# A nanobody against a loop and its flanking helices in a MazG domain

An exposed loop poses a problem of exchange. Its polar groups are already satisfied by water, and a binder must replace each hydrogen bond it displaces. The site considered here, on a MazG nucleotide pyrophosphohydrolase domain protein from Bacillales, combines such a loop with aromatic side chains and with helices bearing charges of both signs. The binder is a nanobody of 118 residues.

Target sequence: MEIKDFEEWLIHFYNRRGWTDTTNFQKLGFLFEEVGELAQAIRLYEIRKDLPDSIPNDRHRIQENLYEELGDLLANVIIIANNYNISLDELINKHKHKLLKRFGS

Starting nanobody: QVQLVETGGGLVQPGGSLKLSCAASGSSVSLYSVGWYRQAPGKQRELVATMGIKGGIYSEDSVKGRFTISRDNAKNTVYLQMNSLKPEDTAVYYCNAATPRSRYKEYWGQGTQVTVSS

In silico complex, binder last:
């Protein structure tokens, strides 16, 4: 799946459910909530990675949760950008060009 | 935790009307995107109509102009006004409240049966 196709799918998925029908500060609040969830996922991952296998634990579920929280955070950024008419492609290209201009390849 | 209870389903003739209610408890519906979904026997659950937190409405093409979602925050209740009912509208109708979050806080009612037949 191309990242442009995912962006279009995500926006449509959210729009049909009314999930974009929020104030800008509510969107920011949701982003902070996702950052918090990611922080918890990272903390749990870091605590569990060094524990002995003899302790009951589903390390795959912990790893999958980290993947999920990163995805949820990305989705929030895409939705916020969309609210300001910024496509993900333009956002990524501008950021790449900024780094190249400042630091070179 | 949010609990959602649907009422108002029943048997109605084609062309008739029904108004479904979804009473919420445990939190205010004003904090969620709310919606109605339906599931006919042997089919997947499908979106019918939604209302976002700011009151923006979406309806599927198959029900647009016939079904109207509304919300009464004072009664903590979501409604679906269903007009010009057709046999293909026969399904169990579910109320939903959700936000787009990491651990999707979504809540579903148990459903109410709507049957449209002559």
């Amino acid at each position: 799946m191309e990242i442009k196709d995912f962006e279009e799918w995500l926006i449509h998925f959210y729009n049909r459910r009314g999930w974009t029908d929020t104030t800008n500060f509510q969107k920011l609040g949701f982003l902070f909530e996702e950052v918090g969830e990611l922080a918890q996922a990272i903390r749990l991952y870091e605590i569990r990675k060094d524990l002995p296998d003899s302790i009951p634990n589903d390390r795959h579920r912990i790893q999958e949760n980290l993947y999920e929280e990163l995805g949820d955070l990305l989705a929030n950024v895409i939705i916020i950008a969309n609210n300001y008419n910024i496509s993900l492609d333009e956002l990524i290209n501008k950021h790449k060009h900024k780094l190249l201009k400042r630091f070179g390849s | 935790q949010v609990q959602l209870v649907e009422t108002g389903g029943g048997l109605v003739q084609p062309g008739g009307s029904l108004k479904l209610s979804c009473a919420a408890s445990g939190s205010s519906v004003s904090l969620y995107s709310v919606g109605w979904y339906r599931q006919a026997p042997g089919k997947q659950r499908e979106l019918v109509a939604t209302m976002g937190i700011k009151g923006g409405i979406y309806s599927e093409d198959s029900v647009k102009g016939r079904f109207t979602i509304s919300r009464d925050n004072a009664k903590n209740t979501v409604y679906l006004q269903m007009n010009s009912l057709k046999p293909e509208d026969t399904a169990v109708y579910y109320c939903n409240a959700a936000t787009p979050r990491s651990r999707y806080k979504e809540y579903w009612g148990q459903g109410t049966q709507v049957t449209v037949s002559s």

Every structure and binding effect described here is a computational prediction, not a measurement. Numbering runs sequentially along each chain and follows no antibody scheme, and all mutations are in the binder.

In the starting model, the binder's CDR2 lies along target D21, T22 and T23. Its L47, T50, Y58 and E60 gather around target R16, and S33 in CDR1 hydrogen-bonds to the backbone of target G18. CDR3 sets P100 against target Y14, W19 and F30, then continues toward acidic residues that include target E33, E34 and E37.

## The exposed loop and the aromatic patch

In trial 1, the predicted effect of I53F+G56R on binding is favorable. Both mutations lie in CDR2. Where isoleucine rests against target T22, phenylalanine also reaches W19 and adds a backbone hydrogen bond to D21. R56 keeps the glycine's backbone bond to target D21, lies against that residue and hydrogen-bonds to T20. Binder S33 shifts its bond from the backbone of target G18 to that of R17. Fuller coverage of the loop plausibly explains the gain, and both mutations are carried forward.

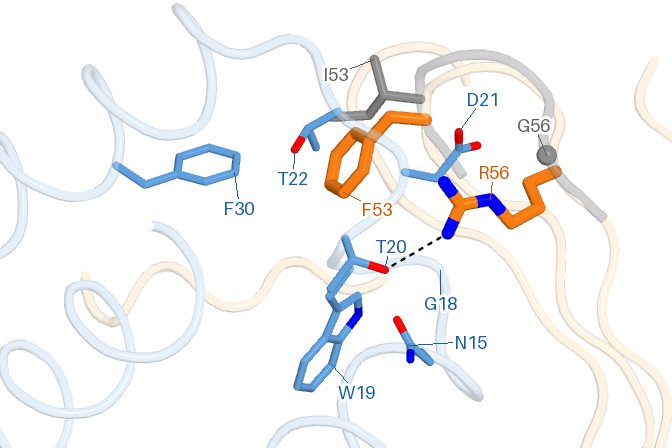
I53F+G56R near target W19, T20, D21 and T22, with old side chains gray, new ones orange and target residues blue. Throughout, dashed lines are the polar contacts of just the one model drawn; the discussion ignores those that don't recur across predictions.

In trial 2, R56Q+P100D+Y104R looks like a large step backward in predicted binding from the best design so far. The variant cannot be placed reliably on the target, so its contacts are unknown. It gives up the CDR2 arginine beside target T20 and a CDR3 tyrosine with no steady contact. P100D is a natural suspect, since it puts a charge where proline meets target Y14, W19 and F30.

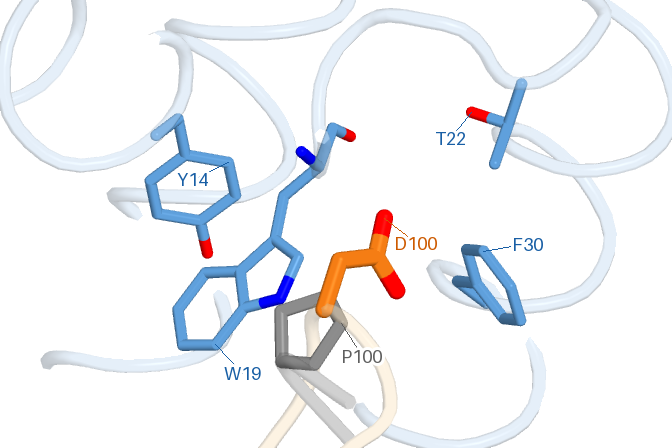
P100D with target Y14, W19, T22 and F30.

With F53R+R56G, trial 3, predicted binding falls. R53 forms a salt bridge with target D21, but the ring's contacts with W19 and T22 disappear, and G56 loses steady contact. Binder K54 and G55 also lose backbone bonds to target D21. An exposed ion pair seems poor compensation for a loosened CDR2.

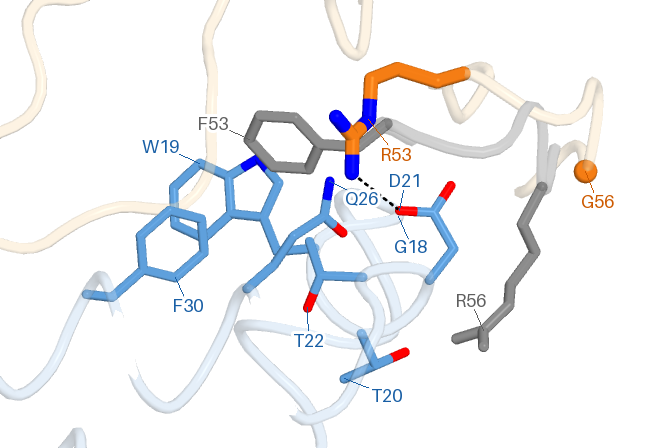
F53R+R56G with target W19, T20, D21 and T22.

## CDR2 and CDR3 on either side of the target tryptophan

The K54L+A98S+S102R variant of trial 4 is expected to gain affinity. L54 keeps the lysine's backbone bonds to target D21 and extends its contact from D21 and T22 to T23. In CDR3, A98 only grazes target W19, whereas serine lies against it and forms a hydrogen bond. Position 102 trades bonds to target E34 and E69 and contact with D72 for salt bridges with E68 and E69 and a hydrogen bond to N65, as suits a cation on an acidic surface. Binder Y37 loses a bond to target R17. The mutations share the credit, and all enter the best design so far.

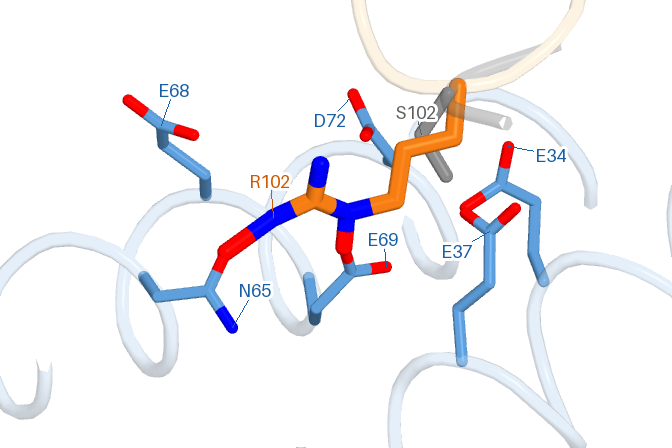
S102R with target E34, N65, E68, E69 and D72.

Trial 5, L54I+R56G, is probably indistinguishable from that design in predicted binding. I54 loses contact with target T23 and G56 loses the bond to T20, yet both keep their backbone bonds to D21. The main chain may matter more here than the side chains. The pair is not adopted.

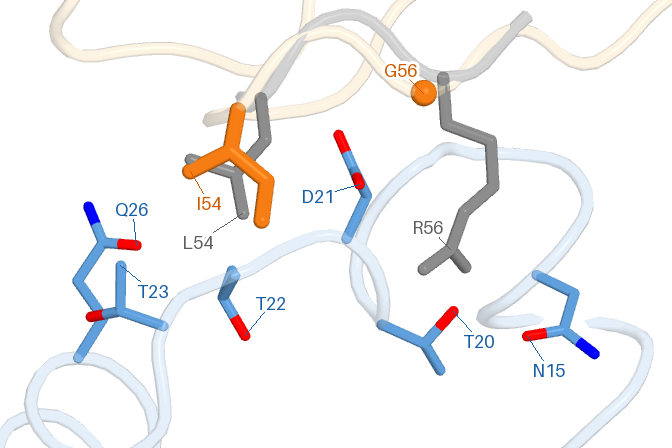
L54I+R56G with target T20, D21, T22 and T23.

In trial 6, the computed effect of F53N+S98T on binding is detrimental. T98 reproduces the serine's interactions with target W19. The small, polar N53 keeps a main-chain bond to target D21 but leaves W19 and T22, and binder P100 slips from target Y14. Reduced nonpolar contact is a likely cause.

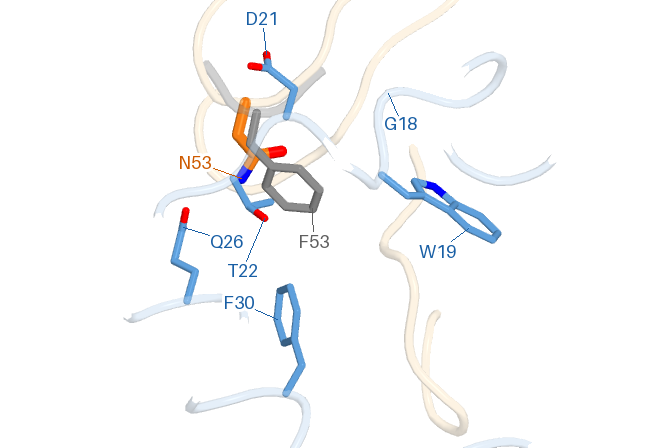
F53N with target W19, D21 and T22.

In trial 7, L54I+R56Y+S98N looks like a step backward in modelled binding. I54 and N98 retain their predecessors' contacts, while Y56 stays against target D21 without bonding to T20. Binder F53 loses target W19, and binder R103 gains a salt bridge with target E69. Since the T20 bond is dispensable in trial 5, disturbed packing around W19 is the more plausible explanation.

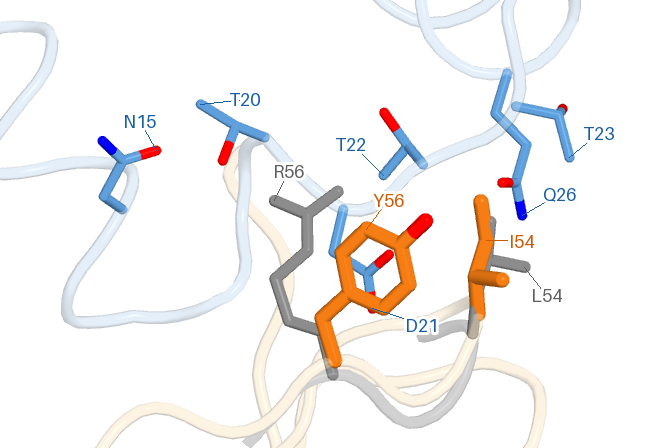
L54I+R56Y with target T20, D21, T22 and T23.

With F53W+L54I, trial 8, predicted binding stays level. I54 behaves like leucine, and the larger ring at 53 adds target Q26 and F30 to its contacts. Binder R101 meanwhile loses F30, so the tryptophan may merely take over surface that was already covered. The best design so far is unchanged.

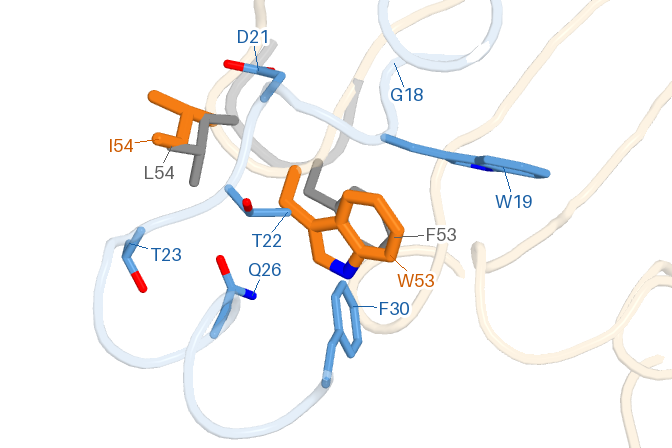
F53W+L54I with target W19, T22, T23, Q26 and F30.

## CDR3 along the acidic helices

The R103G+K105I variant of trial 9 is predicted to gain affinity. R103 only brushes target E37, whereas glycine makes a backbone hydrogen bond to E34. Position 105 has no steady contact before or after. The larger change is next door, where binder Y104 now lies against target Y14 and W19 and hydrogen-bonds to Y14. Binder R102 gives up target E68 and E69, and in the new model pairs with E37 and bonds through its backbone to E34.

Glycine's conformational freedom may let CDR3 settle differently, though the two mutations are not tested apart. Both are carried forward, even though they remove positive charge from a loop facing an acidic surface.

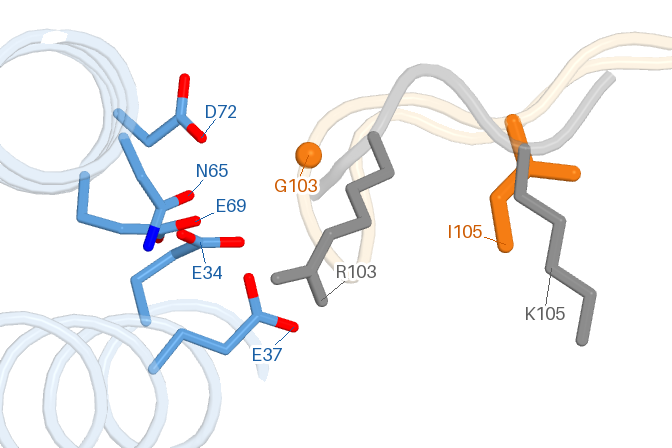
R103G+K105I with target E34, E37 and E69.

## Close approaches to the target backbone and rings

Trial 10, S33D+F53W, is expected to bind far more loosely than the best design so far. D33 touches target W19 but loses the serine's hydrogen bond to the R17 backbone. W53 meets only target Q26, without the phenylalanine's hold on W19, D21 and T22. Tryptophan is tolerated in trial 8, albeit in an earlier design, so suspicion falls on a carboxylate ill suited to this close approach.

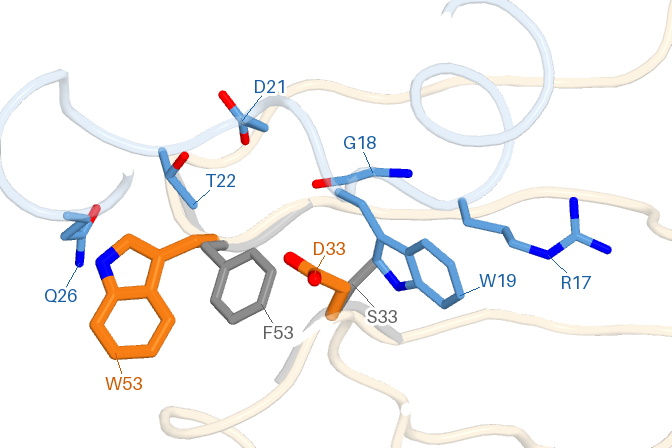
S33D+F53W with target R17, W19, D21, T22 and Q26.

In trial 11, the predicted effect of G52H+F53L is strongly detrimental. Histidine presses against target G18 and D21, which the CDR2 glycine only skims. L53 retains just a slight touch on target T22 and Q26, and binder residues 53 to 55 lose their backbone bonds to D21. A side chain at 52 appears to wedge the loops apart.

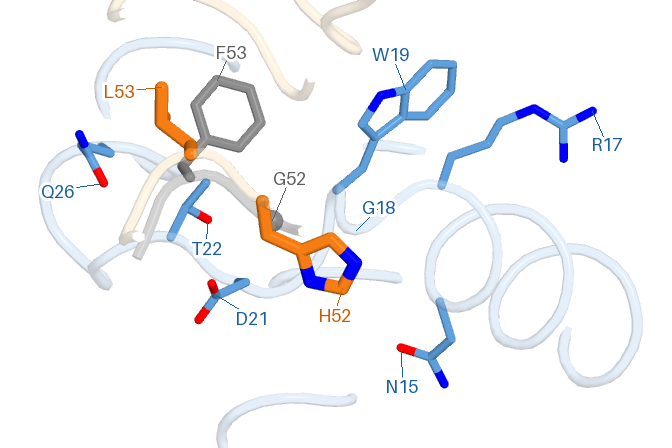
G52H+F53L with target G18, D21, T22 and Q26.

In trial 12, L54Y+P100M+R101Y looks like a setback for computed binding. Y54 gains a hydrogen bond to target Q26, but main-chain pairing with D21 is lost at 53 and 54. M100 keeps target W19 and F30 but not Y14, and Y101 keeps F30 but forfeits the salt bridge with E33. Binder R102 and G103 also release target E34. The losses are too dispersed to assign to one mutation.

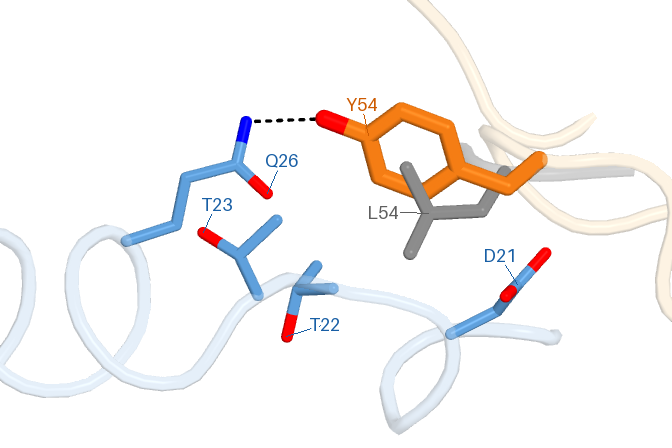
L54Y with target D21, T22, T23 and Q26.

With S33N+P100S, trial 13, predicted binding drops sharply. N33 preserves the bond to the target R17 backbone and adds contact with G18, but S100 makes only glancing contact where proline fits among the target's rings. Binder F53 loses target W19 and its main-chain pairing with D21, and binder T50 leaves target R17. New contacts, including a salt bridge from binder R101 to target D72, do not compensate. Proline's rigid, nonpolar ring probably helps seat the interface.

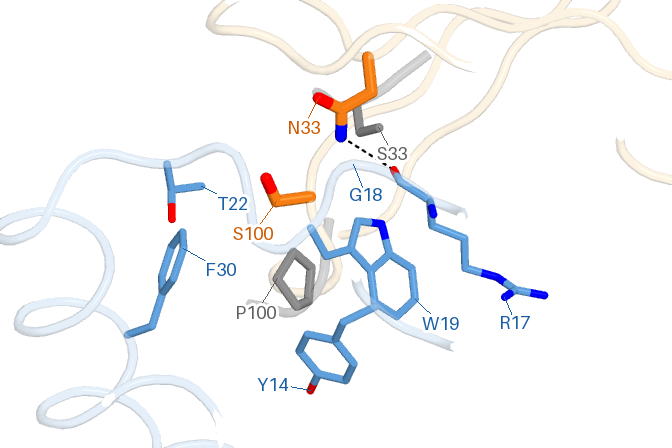
S33N+P100S with target Y14, R17, G18, W19 and F30.

## The rim of the site and the contacts beside it

The L54R+R102H variant of trial 14 is predicted to match the affinity of the best design so far, and is not adopted. R54 covers target D21, T22 and T23 as leucine does, although main-chain pairing with D21 lapses at 53 and 54. H102 gives up the bonds to target E34 and E37 and only brushes the acidic helix. The contacts do not explain why these losses cost so little.

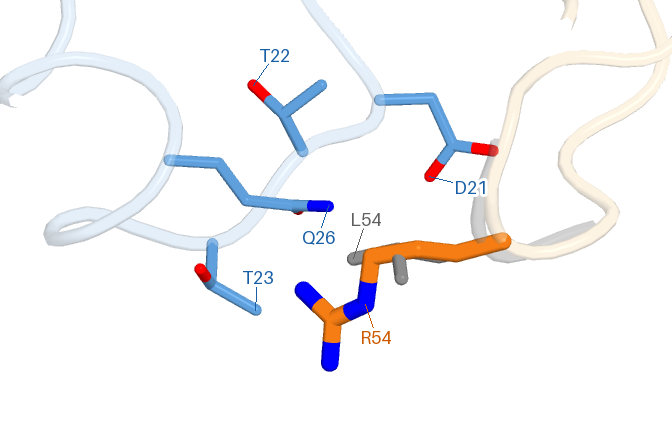
L54R with target D21, T22 and T23.

Trial 15, G52D+Y58V+S98V, is expected to bind much more weakly. No dependable pose emerges, so any explanation rests on the old contacts. Valine cannot supply the side-chain hydrogen bond of Y58 to target R16 or that of S98 to target W19. D52 also places bulk and negative charge beside target D21, echoing the crowding suspected in trial 11.

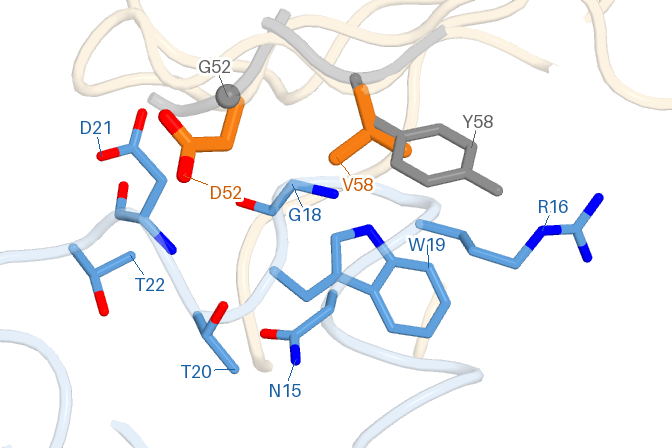
G52D+Y58V near target R16, G18 and D21, with the variant laid onto the earlier design's pose.

In trial 16, the computed effect of F53V+G55R+R102K is neutral, and the best design so far stands. V53 loses target W19 and T22 and scarcely meets D21 and Q26, while R55 keeps the glycine's backbone bond to D21. K102 rests against target E33 in place of bonding to E34 and E37. Binder L54 and R56 also lose bonds to the target loop. The contacts leave the outcome unexplained, but phenylalanine at 53 is evidently not indispensable.

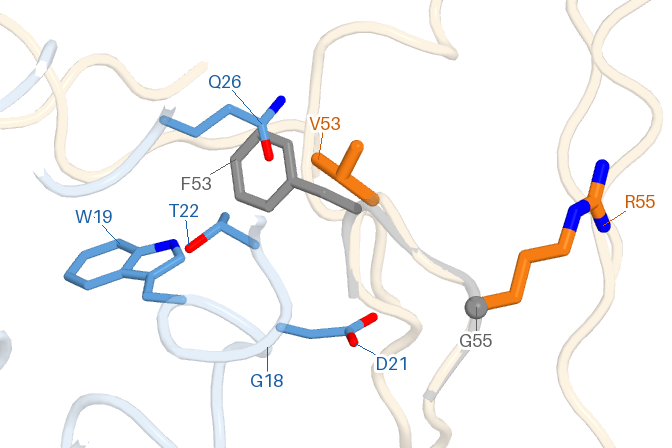
F53V+G55R with target W19, D21, T22 and Q26.

In trial 17, F53R+L54M+P100M looks like a step backward in predicted binding. The methionines preserve the side-chain contacts of leucine and proline, and binder S33 gains contact with target G18. However, R53 leaves target W19 and T22, and both 53 and 54 lose main-chain pairing with D21. That loss, or the replacement of rigid proline by a flexible chain, may be responsible.

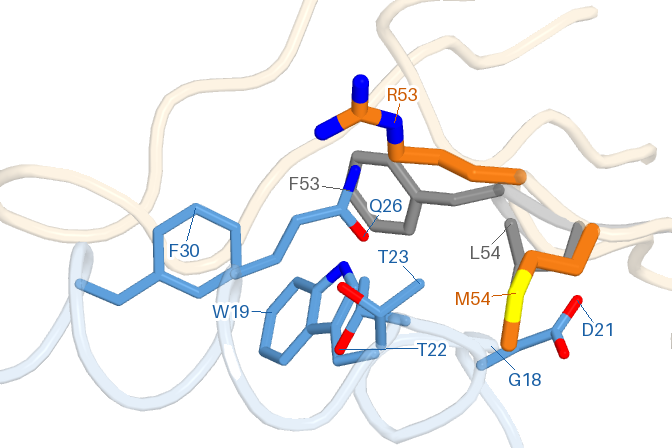
F53R+L54M with target W19, D21, T22 and T23.

With F53R+Y58N+T99S, trial 18, predicted binding is about level, and the variant is not adopted. R53 again leaves target W19 and T22, but here it keeps its main-chain pairing with D21. N58 exchanges the tyrosine's contacts with target R16 for a bond to that residue's backbone. S99, like threonine, stays at the margin of target W19, and binder R102 gains contact with target E33. Arginine at 53 is therefore tolerable in some settings, and cannot simply be blamed for trials 3 and 17.

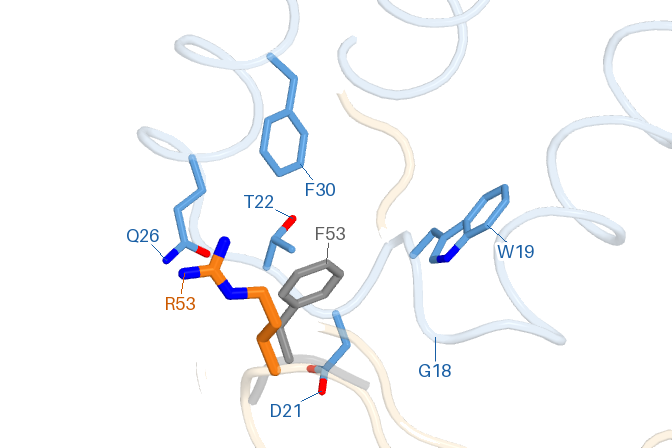
F53R with target W19, D21 and T22.

## The assembled interface

The best design overall comes from trial 9 and carries I53F+K54L+G56R+A98S+S102R+R103G+K105I. It is predicted to bind far better than the starting nanobody, and its interface is modelled with confidence.

Final nanobody: QVQLVETGGGLVQPGGSLKLSCAASGSSVSLYSVGWYRQAPGKQRELVATMGFLGRIYSEDSVKGRFTISRDNAKNTVYLQMNSLKPEDTAVYYCNASTPRRGYIEYWGQGTQVTVSS

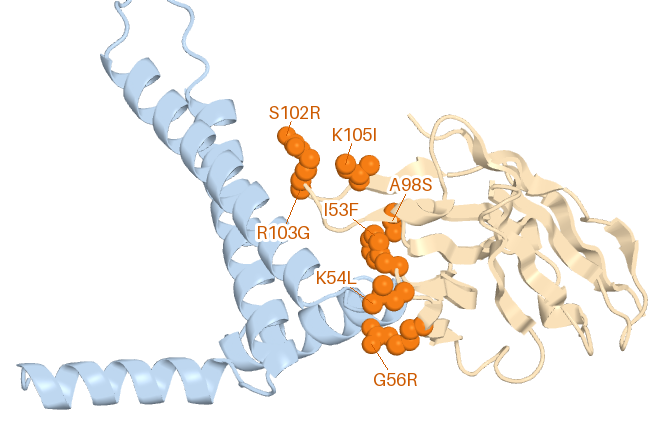
The whole final complex, with the target pale blue, the binder pale orange and side chains that differ from the start as orange spheres.

The predictions favor a binder whose CDR2 backbone, from 53 to 56, hydrogen-bonds to target D21. Side chains there have some latitude: an aromatic ring at 53 covers target W19 and T22 but is not required, and 54 accepts leucine, isoleucine or arginine. Around target Y14, W19 and F30, the favored set is a small hydrogen-bonding serine at 98, proline at 100 and tyrosine at 104, with glycine at 103 apparently helping the fit. Binder T50, Y58 and E60 supply polar partners for target R16. Arginines at 101 and 102 complement target E33 and E37, although the salt bridge from 102 seems dispensable.

The changes to avoid are a side chain in place of G52, a larger residue in place of S33 and replacement of P100. Every variant carrying one of these is predicted to bind less well, though each includes other mutations too. On this target, the predictions favor close fit to the loop and its aromatic neighbors over added charge.